# Design review: a minibinder against methyltransferase BB_0052

The target is the putative tRNA/rRNA methyltransferase BB_0052 from Parachlamydiales.

Target sequence: MQLEDLLIKFSPKKIIEALSIFLTEERKVRIDQVLEKRVKGVQVALEAPADIHNALAVTRTGEALGVYQFHLIDAQLVKGQGKATMRGSSRWIHLYRHNTLEVFRSKMKGFILAGASLDGELTLEELPKDRPLCLLFGNERKGLTSEAKAMCDLLYHIPMVGMVESFNLSVSAGLSLYQMMRGKTEGDLNHEEQLEEKARYYARSIGIKVAHDILQRSRQ

Starting binder: SDVEEVLDLIAKMSKEQVQKVVLKFIYILLSKPSSPEVDEALIYANQIQNVVDDDLPQDVMMKKLKKILEKMDKDKNAKYYLKKFKKMLKESA

Modelled complex:
Amino acid sequence: MQLEDLLIKFSPKKIIEALSIFLTEERKVRIDQVLEKRVKGVQVALEAPADIHNALAVTRTGEALGVYQFHLIDAQLVKGQGKATMRGSSRWIHLYRHNTLEVFRSKMKGFILAGASLDGELTLEELPKDRPLCLLFGNERKGLTSEAKAMCDLLYHIPMVGMVESFNLSVSAGLSLYQMMRGKTEGDLNHEEQLEEKARYYARSIGIKVAHDILQRSRQ
Amino acid sequence: SDVEEVLDLIAKMSKEQVQKVVLKFIYILLSKPSSPEVDEALIYANQIQNVVDDDLPQDVMMKKLKKILEKMDKDKNAKYYLKKFKKMLKESA
Repeated sequence: MQLEDLLIKFSPKKIIEALSIFLTEERKVRIDQVLEKRVKGVQVALEAPADIHNALAVTRTGEALGVYQFHLIDAQLVKGQGKATMRGSSRWIHLYRHNTLEVFRSKMKGFILAGASLDGELTLEELPKDRPLCLLFGNERKGLTSEAKAMCDLLYHIPMVGMVESFNLSVSAGLSLYQMMRGKTEGDLNHEEQLEEKARYYARSIGIKVAHDILQRSRQ
Repeated sequence: SDVEEVLDLIAKMSKEQVQKVVLKFIYILLSKPSSPEVDEALIYANQIQNVVDDDLPQDVMMKKLKKILEKMDKDKNAKYYLKKFKKMLKESA
């Protein structure tokens, strides 16, 4: 049973009502506070990340700042070896996998795709903050592929004034996420979207299989 | 006290060990017919699971667990199952 199957079977409102008693008041208040600050208009994508620990660091940083939707593109190593680690470490985010850049781009209609590249003509501070934007980061060793760069609407860099010529992937993502999220005082989810995420958070707090069994029991 | 014994056992166990015992305890409760004792115990068991599954510093986790276990111990419906949970922890320790 996957989480999305649960949401189809038992509507978000029904899930929240049935599972509420199994969470402490402190937990429920925290979930509401977090969802009020969630931003769907800023997302992150990683092209073929080589190291699952960098990918995890990016997701943790984004989650802490209110970003909760992350994309992995052509991430074969993560698919087979890091699947449990990526899923088990974060109950509070969406992690989408795409086999190709083309599939990824087709899902991102309405988003500005901003690629992080040392040869990017914009600085991080010049990125637009008034429209939906997805940050795209390349592989730790190779950076973004030529195909990925060509697909981006914008290419940007983080200005450096030292002797080093690049940042670590997770640091670049952290700096970029902080810039994109700073100054946002509210999230951008409407009531229905918050209810859907709340139901996901409740189910993930309890465990999907356990949540399903509780919901089945309550139907009688 | 049963609360102090449970906290002492959890402090000596890995997070993974505690998670397995809590999940097993939940499924034992789910397998039983509904009753005030089972239903209240299930509520506390899920709250314990939430705290154990969080990425909390040890001292913060133990403080939150203590609060839940104390409520469970004072709840006459759930007190029997607190003793059963303690026994399951002992068997896994």

Nothing here is measured in the lab: every structure and every outcome is a computational prediction.

## Round 1: p.Asn46Leu and p.Asp53Trp

The mutations p.Asn46Leu and p.Asp53Trp, both in binder helix 3, are predicted to be tolerated, performing about as well as the starting design. Leu46 keeps the asparagine's contact with target Phe22 and adds target Ile206, whose backbone gains a hydrogen bond from binder Gln49. Trp53, however, only grazes target Arg91, where Asp53 has a backbone hydrogen bond. The gains and the loss may cancel. The starting design remains the reference, the best design so far and the basis for the next round.

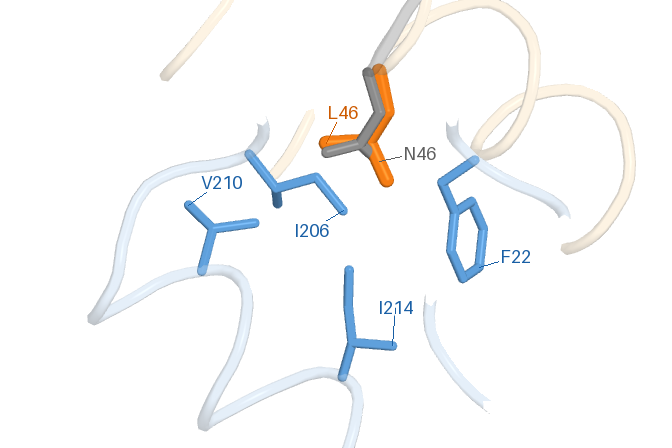
Binder mutation p.Asn46Leu, with the old side chain in gray, the new one in orange, and target Phe22, Ile206, Val210 and Ile214 in blue. In every panel, a dashed line is a polar contact in that particular model; only those that persist from model to model count as bonds in the text.

## Round 2: p.Asn46Asp and p.Lys64Glu

Combining p.Asn46Asp in helix 3 with p.Lys64Glu in helix 4 is predicted to be severely damaging. In the reference, Asn46 rests against target Phe22 and Lys64 forms a salt bridge with target Glu26. The variant cannot be placed reliably on the target. A carboxylate beside an aromatic ring and repulsion between two glutamates are both plausible causes, and neither mutation is kept.

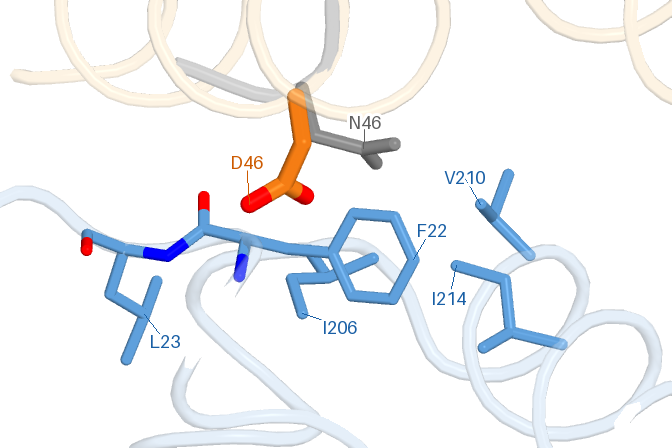
The p.Asn46Asp variant laid onto the reference pose, near target Phe22, Leu23 and Ile206.

## Round 3: p.Asn50Leu

On its own, p.Asn50Leu in helix 3 is predicted to be damaging and is dropped. Asn50 has a backbone hydrogen bond with target Arg27 and lies against target Ser205, while the leucine's contacts are uncertain. Its forked, nonpolar tip may fit poorly in this partly polar site.

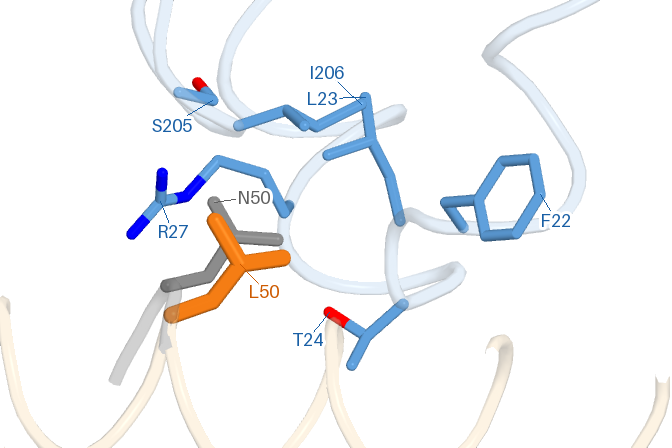
Binder p.Asn50Leu among target Phe22, Leu23, Thr24, Arg27 and Ser205.

## Round 4: p.Tyr27Asp

In helix 2, p.Tyr27Asp is predicted to be damaging, so the tyrosine stays. Binder Tyr27 covers target Val210 in the reference. No dependable arrangement emerges for the variant, but a short, charged aspartate is probably a poor substitute for a ring lying on a hydrophobic side chain.

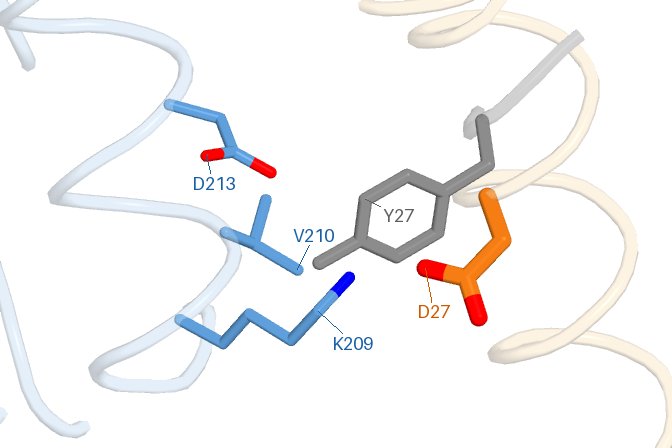
Binder p.Tyr27Asp beside target Lys209, Val210 and Asp213.

## Round 5: p.Val38Asp

The helix 3 mutation p.Val38Asp is predicted to be damaging and is set aside. Val38 only brushes target Arg217, and the variant's placement is unclear, so contacts do not explain the result. Aspartate might disturb the binder's own packing.

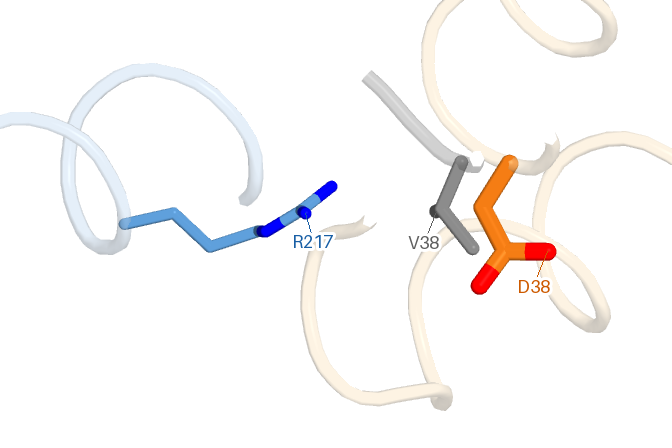
Binder p.Val38Asp with target Arg217.

## Round 6: p.Leu30Arg and p.Asp55Glu

Together, p.Leu30Arg in helix 2 and p.Asp55Glu in the loop after helix 3 are predicted to be highly damaging. Leu30 sits at the fringe of target Asp213, Ile214 and Arg217, while Asp55 forms a salt bridge with target Arg60. The new arginine could repel target Arg217, or the longer glutamate could misalign the bridge. With two changes and no trustworthy complex, the cause stays open, and the reference stands.

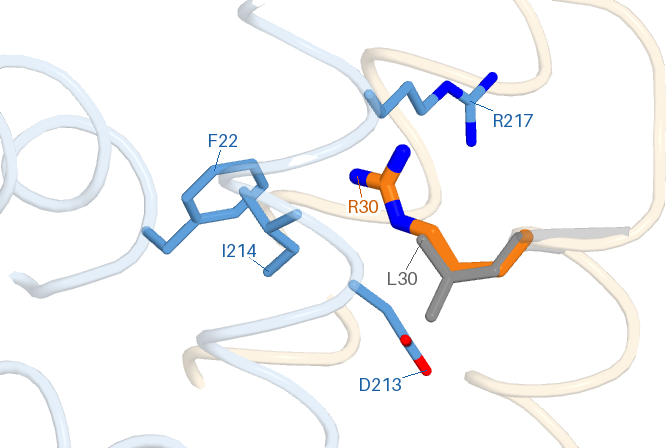
The p.Leu30Arg variant overlaid on the reference pose, with target Asp213, Ile214 and Arg217.

## Round 7: p.Ile26Tyr and p.Leu42Gln

Pairing p.Ile26Tyr in helix 2 with p.Leu42Gln in helix 3 is predicted to be severely damaging, and both are discarded. The original residues make hydrophobic contacts, Ile26 with target Val210 and Leu42 with target Phe22. The variant finds no convincing fit. Tyrosine may be too bulky for the first site, or glutamine too polar for the second.

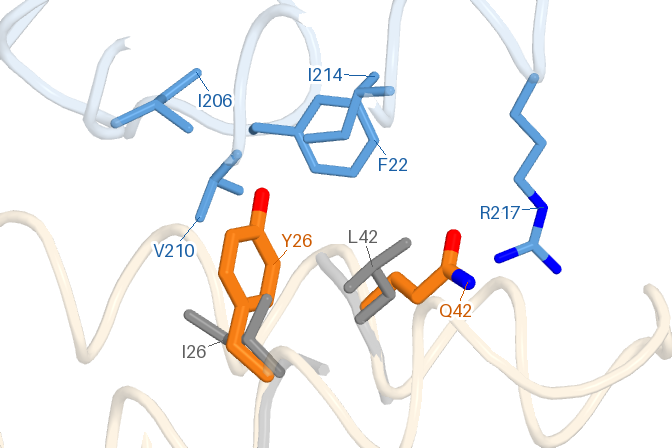
Binder p.Ile26Tyr and p.Leu42Gln laid onto the reference pose, with target Phe22, Ile206, Val210 and Ile214.

## Round 8: p.Asp53Glu and p.Asp54Glu

At the end of helix 3, p.Asp53Glu and p.Asp54Glu are jointly predicted to be damaging. Asp53 has a backbone hydrogen bond with target Arg91, and Asp54 forms salt bridges with target Arg27 and Arg91. The glutamates' contacts cannot be assigned. Each mutation preserves the charge and adds one methylene, which suggests that geometry matters at one or both positions. Both aspartates stay.

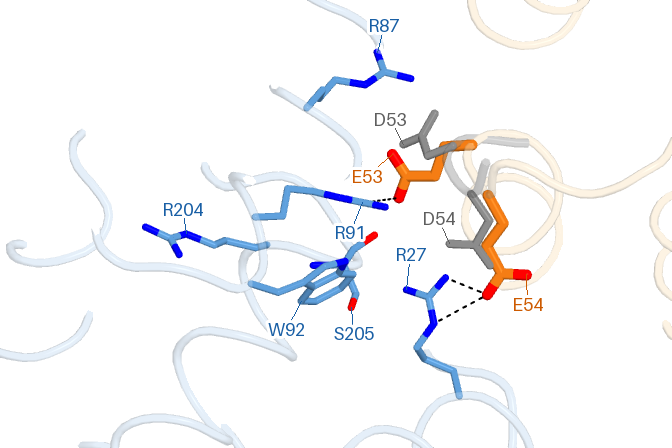
Binder p.Asp53Glu and p.Asp54Glu near target Arg27, Arg87, Arg91 and Arg204.

## Round 9: p.Pro33Gln and p.Ser34Tyr

Changing the loop between helices 2 and 3 with p.Pro33Gln and p.Ser34Tyr is predicted to be damaging. Both original residues make only glancing contact with target Arg217, and the variant's position is unresolved, so the interface offers little explanation. A change in loop shape is one possibility. The original loop is retained.

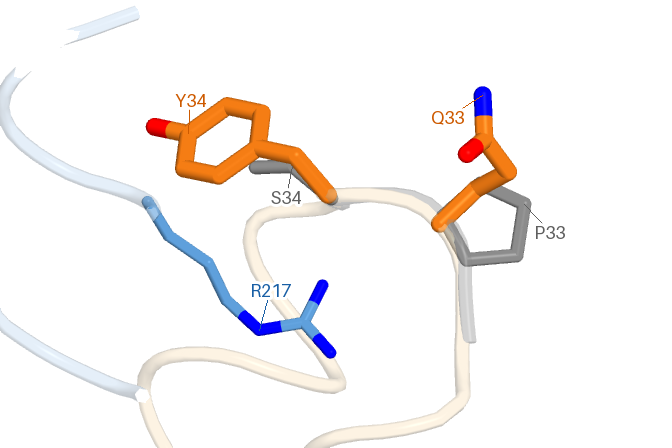
Binder p.Pro33Gln and p.Ser34Tyr with target Arg217.

## Round 10: p.Ile26Glu

The single mutation p.Ile26Glu in helix 2 is predicted to be severely damaging and is not kept. Binder Ile26 packs against target Val210, whereas the glutamate variant has no well-defined binding mode. Burying a charge against valine is likely to be costly. A preference for an aliphatic side chain here also fits round 7, although only this round isolates the position.

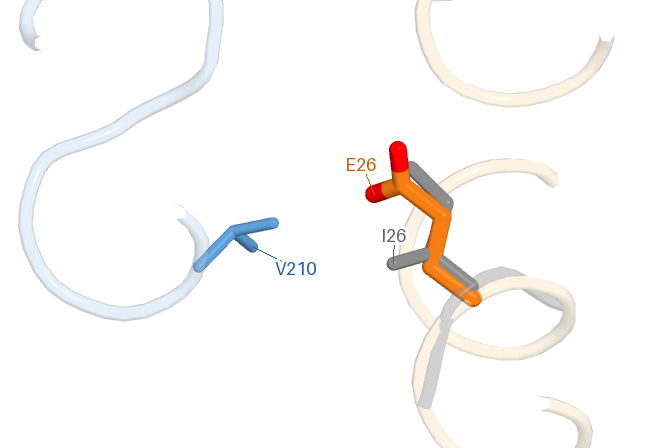
The p.Ile26Glu variant superimposed on the reference pose, next to target Val210.

## Round 11: p.Leu42Phe and p.Asp54Glu

Within helix 3, p.Leu42Phe plus p.Asp54Glu is predicted to be highly damaging, leaving the reference unchanged. The contacts at stake are Leu42 against target Phe22 and the Asp54 salt bridges to target Arg27 and Arg91. What replaces them is uncertain. Phenylalanine may crowd the target's ring, and glutamate may overshoot the arginines. Round 8 shares p.Asp54Glu, which makes it suspect, but neither round tests it alone.

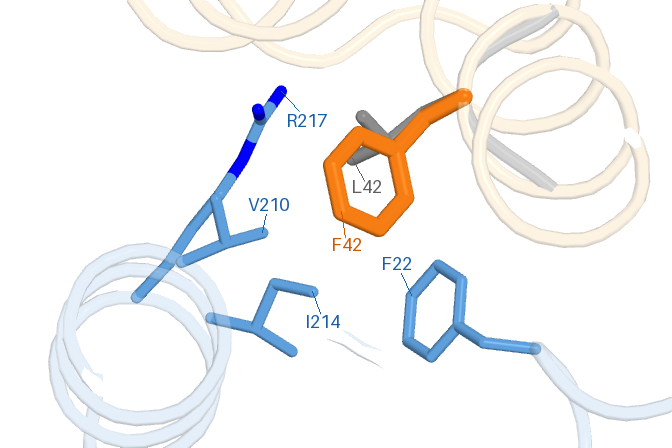
The p.Leu42Phe variant laid onto the reference pose, with target Phe22, Val210, Ile214 and Arg217.

## Round 12: p.Asn50Gln

In helix 3, p.Asn50Gln is predicted to be strongly advantageous, and this variant becomes the reference. Gln50 keeps the contact with target Ser205, trades the backbone hydrogen bond with target Arg27 for a hydrogen bond to the main chain of target Phe22, and adds packing against target Leu23. One extra methylene apparently lets the side chain reach where asparagine and leucine cannot. The gain comes despite the loss of two other links, binder Asp53 to target Arg91 and binder Asp55 to target Arg60.

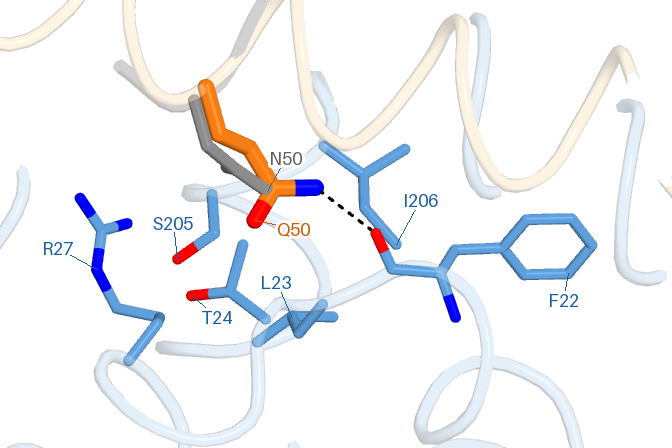
Binder p.Asn50Gln among target Phe22, Leu23, Arg27 and Ser205.

## Round 13: p.Gln49Met and p.Gln50Met

The neighboring helix 3 mutations p.Gln49Met and p.Gln50Met are predicted to be tolerated, with no clear change. Position 49 has no consistent target contact before or after. Met50 lacks the hydrogen bond to target Phe22 but lies against target Leu23, Thr24, Arg27 and Ser205. Broader packing may compensate for the missing bond. Taken with rounds 3 and 12, this suggests that length and flexibility matter more than polarity at position 50. The reference keeps both glutamines.

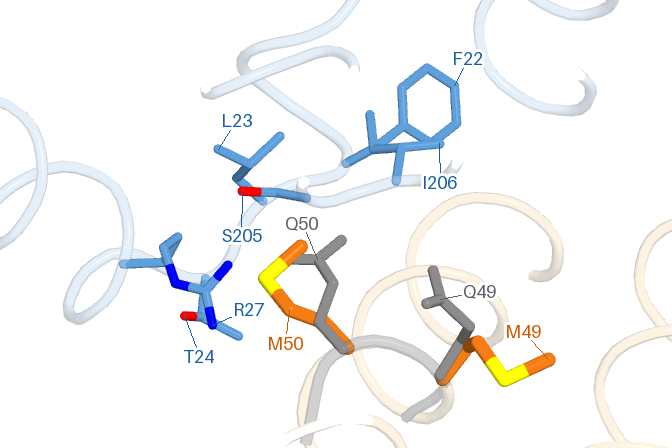
Binder p.Gln49Met and p.Gln50Met with target Phe22, Leu23, Thr24, Arg27 and Ser205.

## Round 14: p.Asn77Leu

The loop mutation p.Asn77Leu is predicted to be tolerated and essentially neutral. Neither side chain makes lasting contact with the target, which probably explains the lack of effect. It is not carried forward.

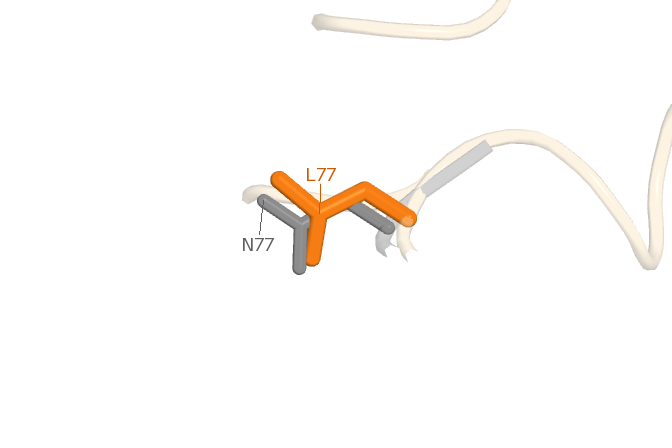
Binder p.Asn77Leu, with no target residue close enough to be drawn.

## Round 15: p.Asn46Val and p.Asp75Asn

Combining p.Asn46Val in helix 3 with p.Asp75Asn in a loop is predicted to be advantageous, and both enter the reference. Val46 retains the contact with target Phe22 and adds target Ile206, although binder Gln50 loses its packing against target Leu23. Position 75 has no stable target contact in either form.

A nonpolar side chain spanning two hydrophobic target residues is a plausible source of the gain, but the two mutations are not tested separately. This reading fits the damaging pair containing Asp46. It also fits round 1, if Trp53 offsets a benefit from Leu46.

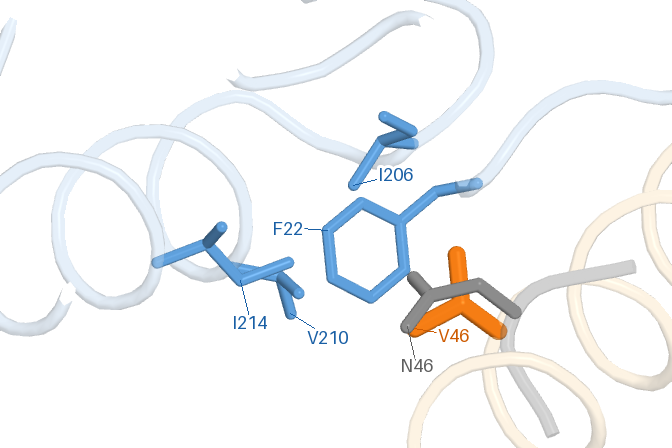
Binder p.Asn46Val beside target Phe22, Ile206, Val210 and Ile214.

## The resulting design

The best design overall comes from round 15. It carries p.Asn46Val, p.Asn50Gln and p.Asp75Asn, a combination predicted to be strongly advantageous relative to the start, and its interface is modelled with confidence.

Final binder: SDVEEVLDLIAKMSKEQVQKVVLKFIYILLSKPSSPEVDEALIYAVQIQQVVDDDLPQDVMMKKLKKILEKMDKNKNAKYYLKKFKKMLKESA

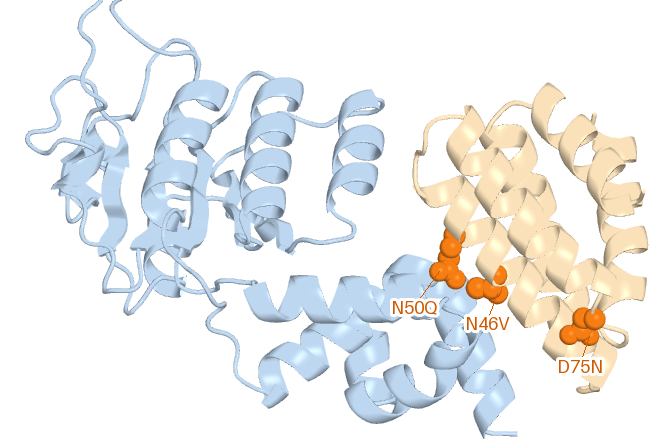
The whole final complex, with the target in pale blue, the binder in pale orange, and side chains that differ from the start as orange spheres.

## What this target wants from a binder

The predictions favor hydrophobic cover for target Ile21, Phe22, Ile206 and Val210. Binder Leu42, Ile43 and Val46 gather around target Phe22, while binder Ile26 and Tyr27 cover target Val210. Aliphatic side chains appear to suit these positions, apart from the ring at 27, where tyrosine also hydrogen-bonds to target Asp213.

The clearest single gain comes from a long, flexible side chain at binder position 50. Glutamine reaches the backbone of target Phe22, and methionine appears to be a workable alternative. Around this center, the final model has salt bridges from binder Asp39 to target Arg217, binder Asp54 to target Arg27 and Arg91, and binder Lys64 to target Glu26. Binder Leu30 and Lys32 add backbone hydrogen bonds with target Arg217, and binder Gln49 bonds to the backbone of target Ile206.

The predictions disfavor acidic residues at binder positions 26, 27 and 38, leucine at 50, and the joint replacement of Pro33 and Ser34. With less certainty, because the evidence comes from paired mutations, they favor keeping leucine at 30 and 42, a compact nonpolar residue at 46, the short aspartate at 54 and a positive charge at 64.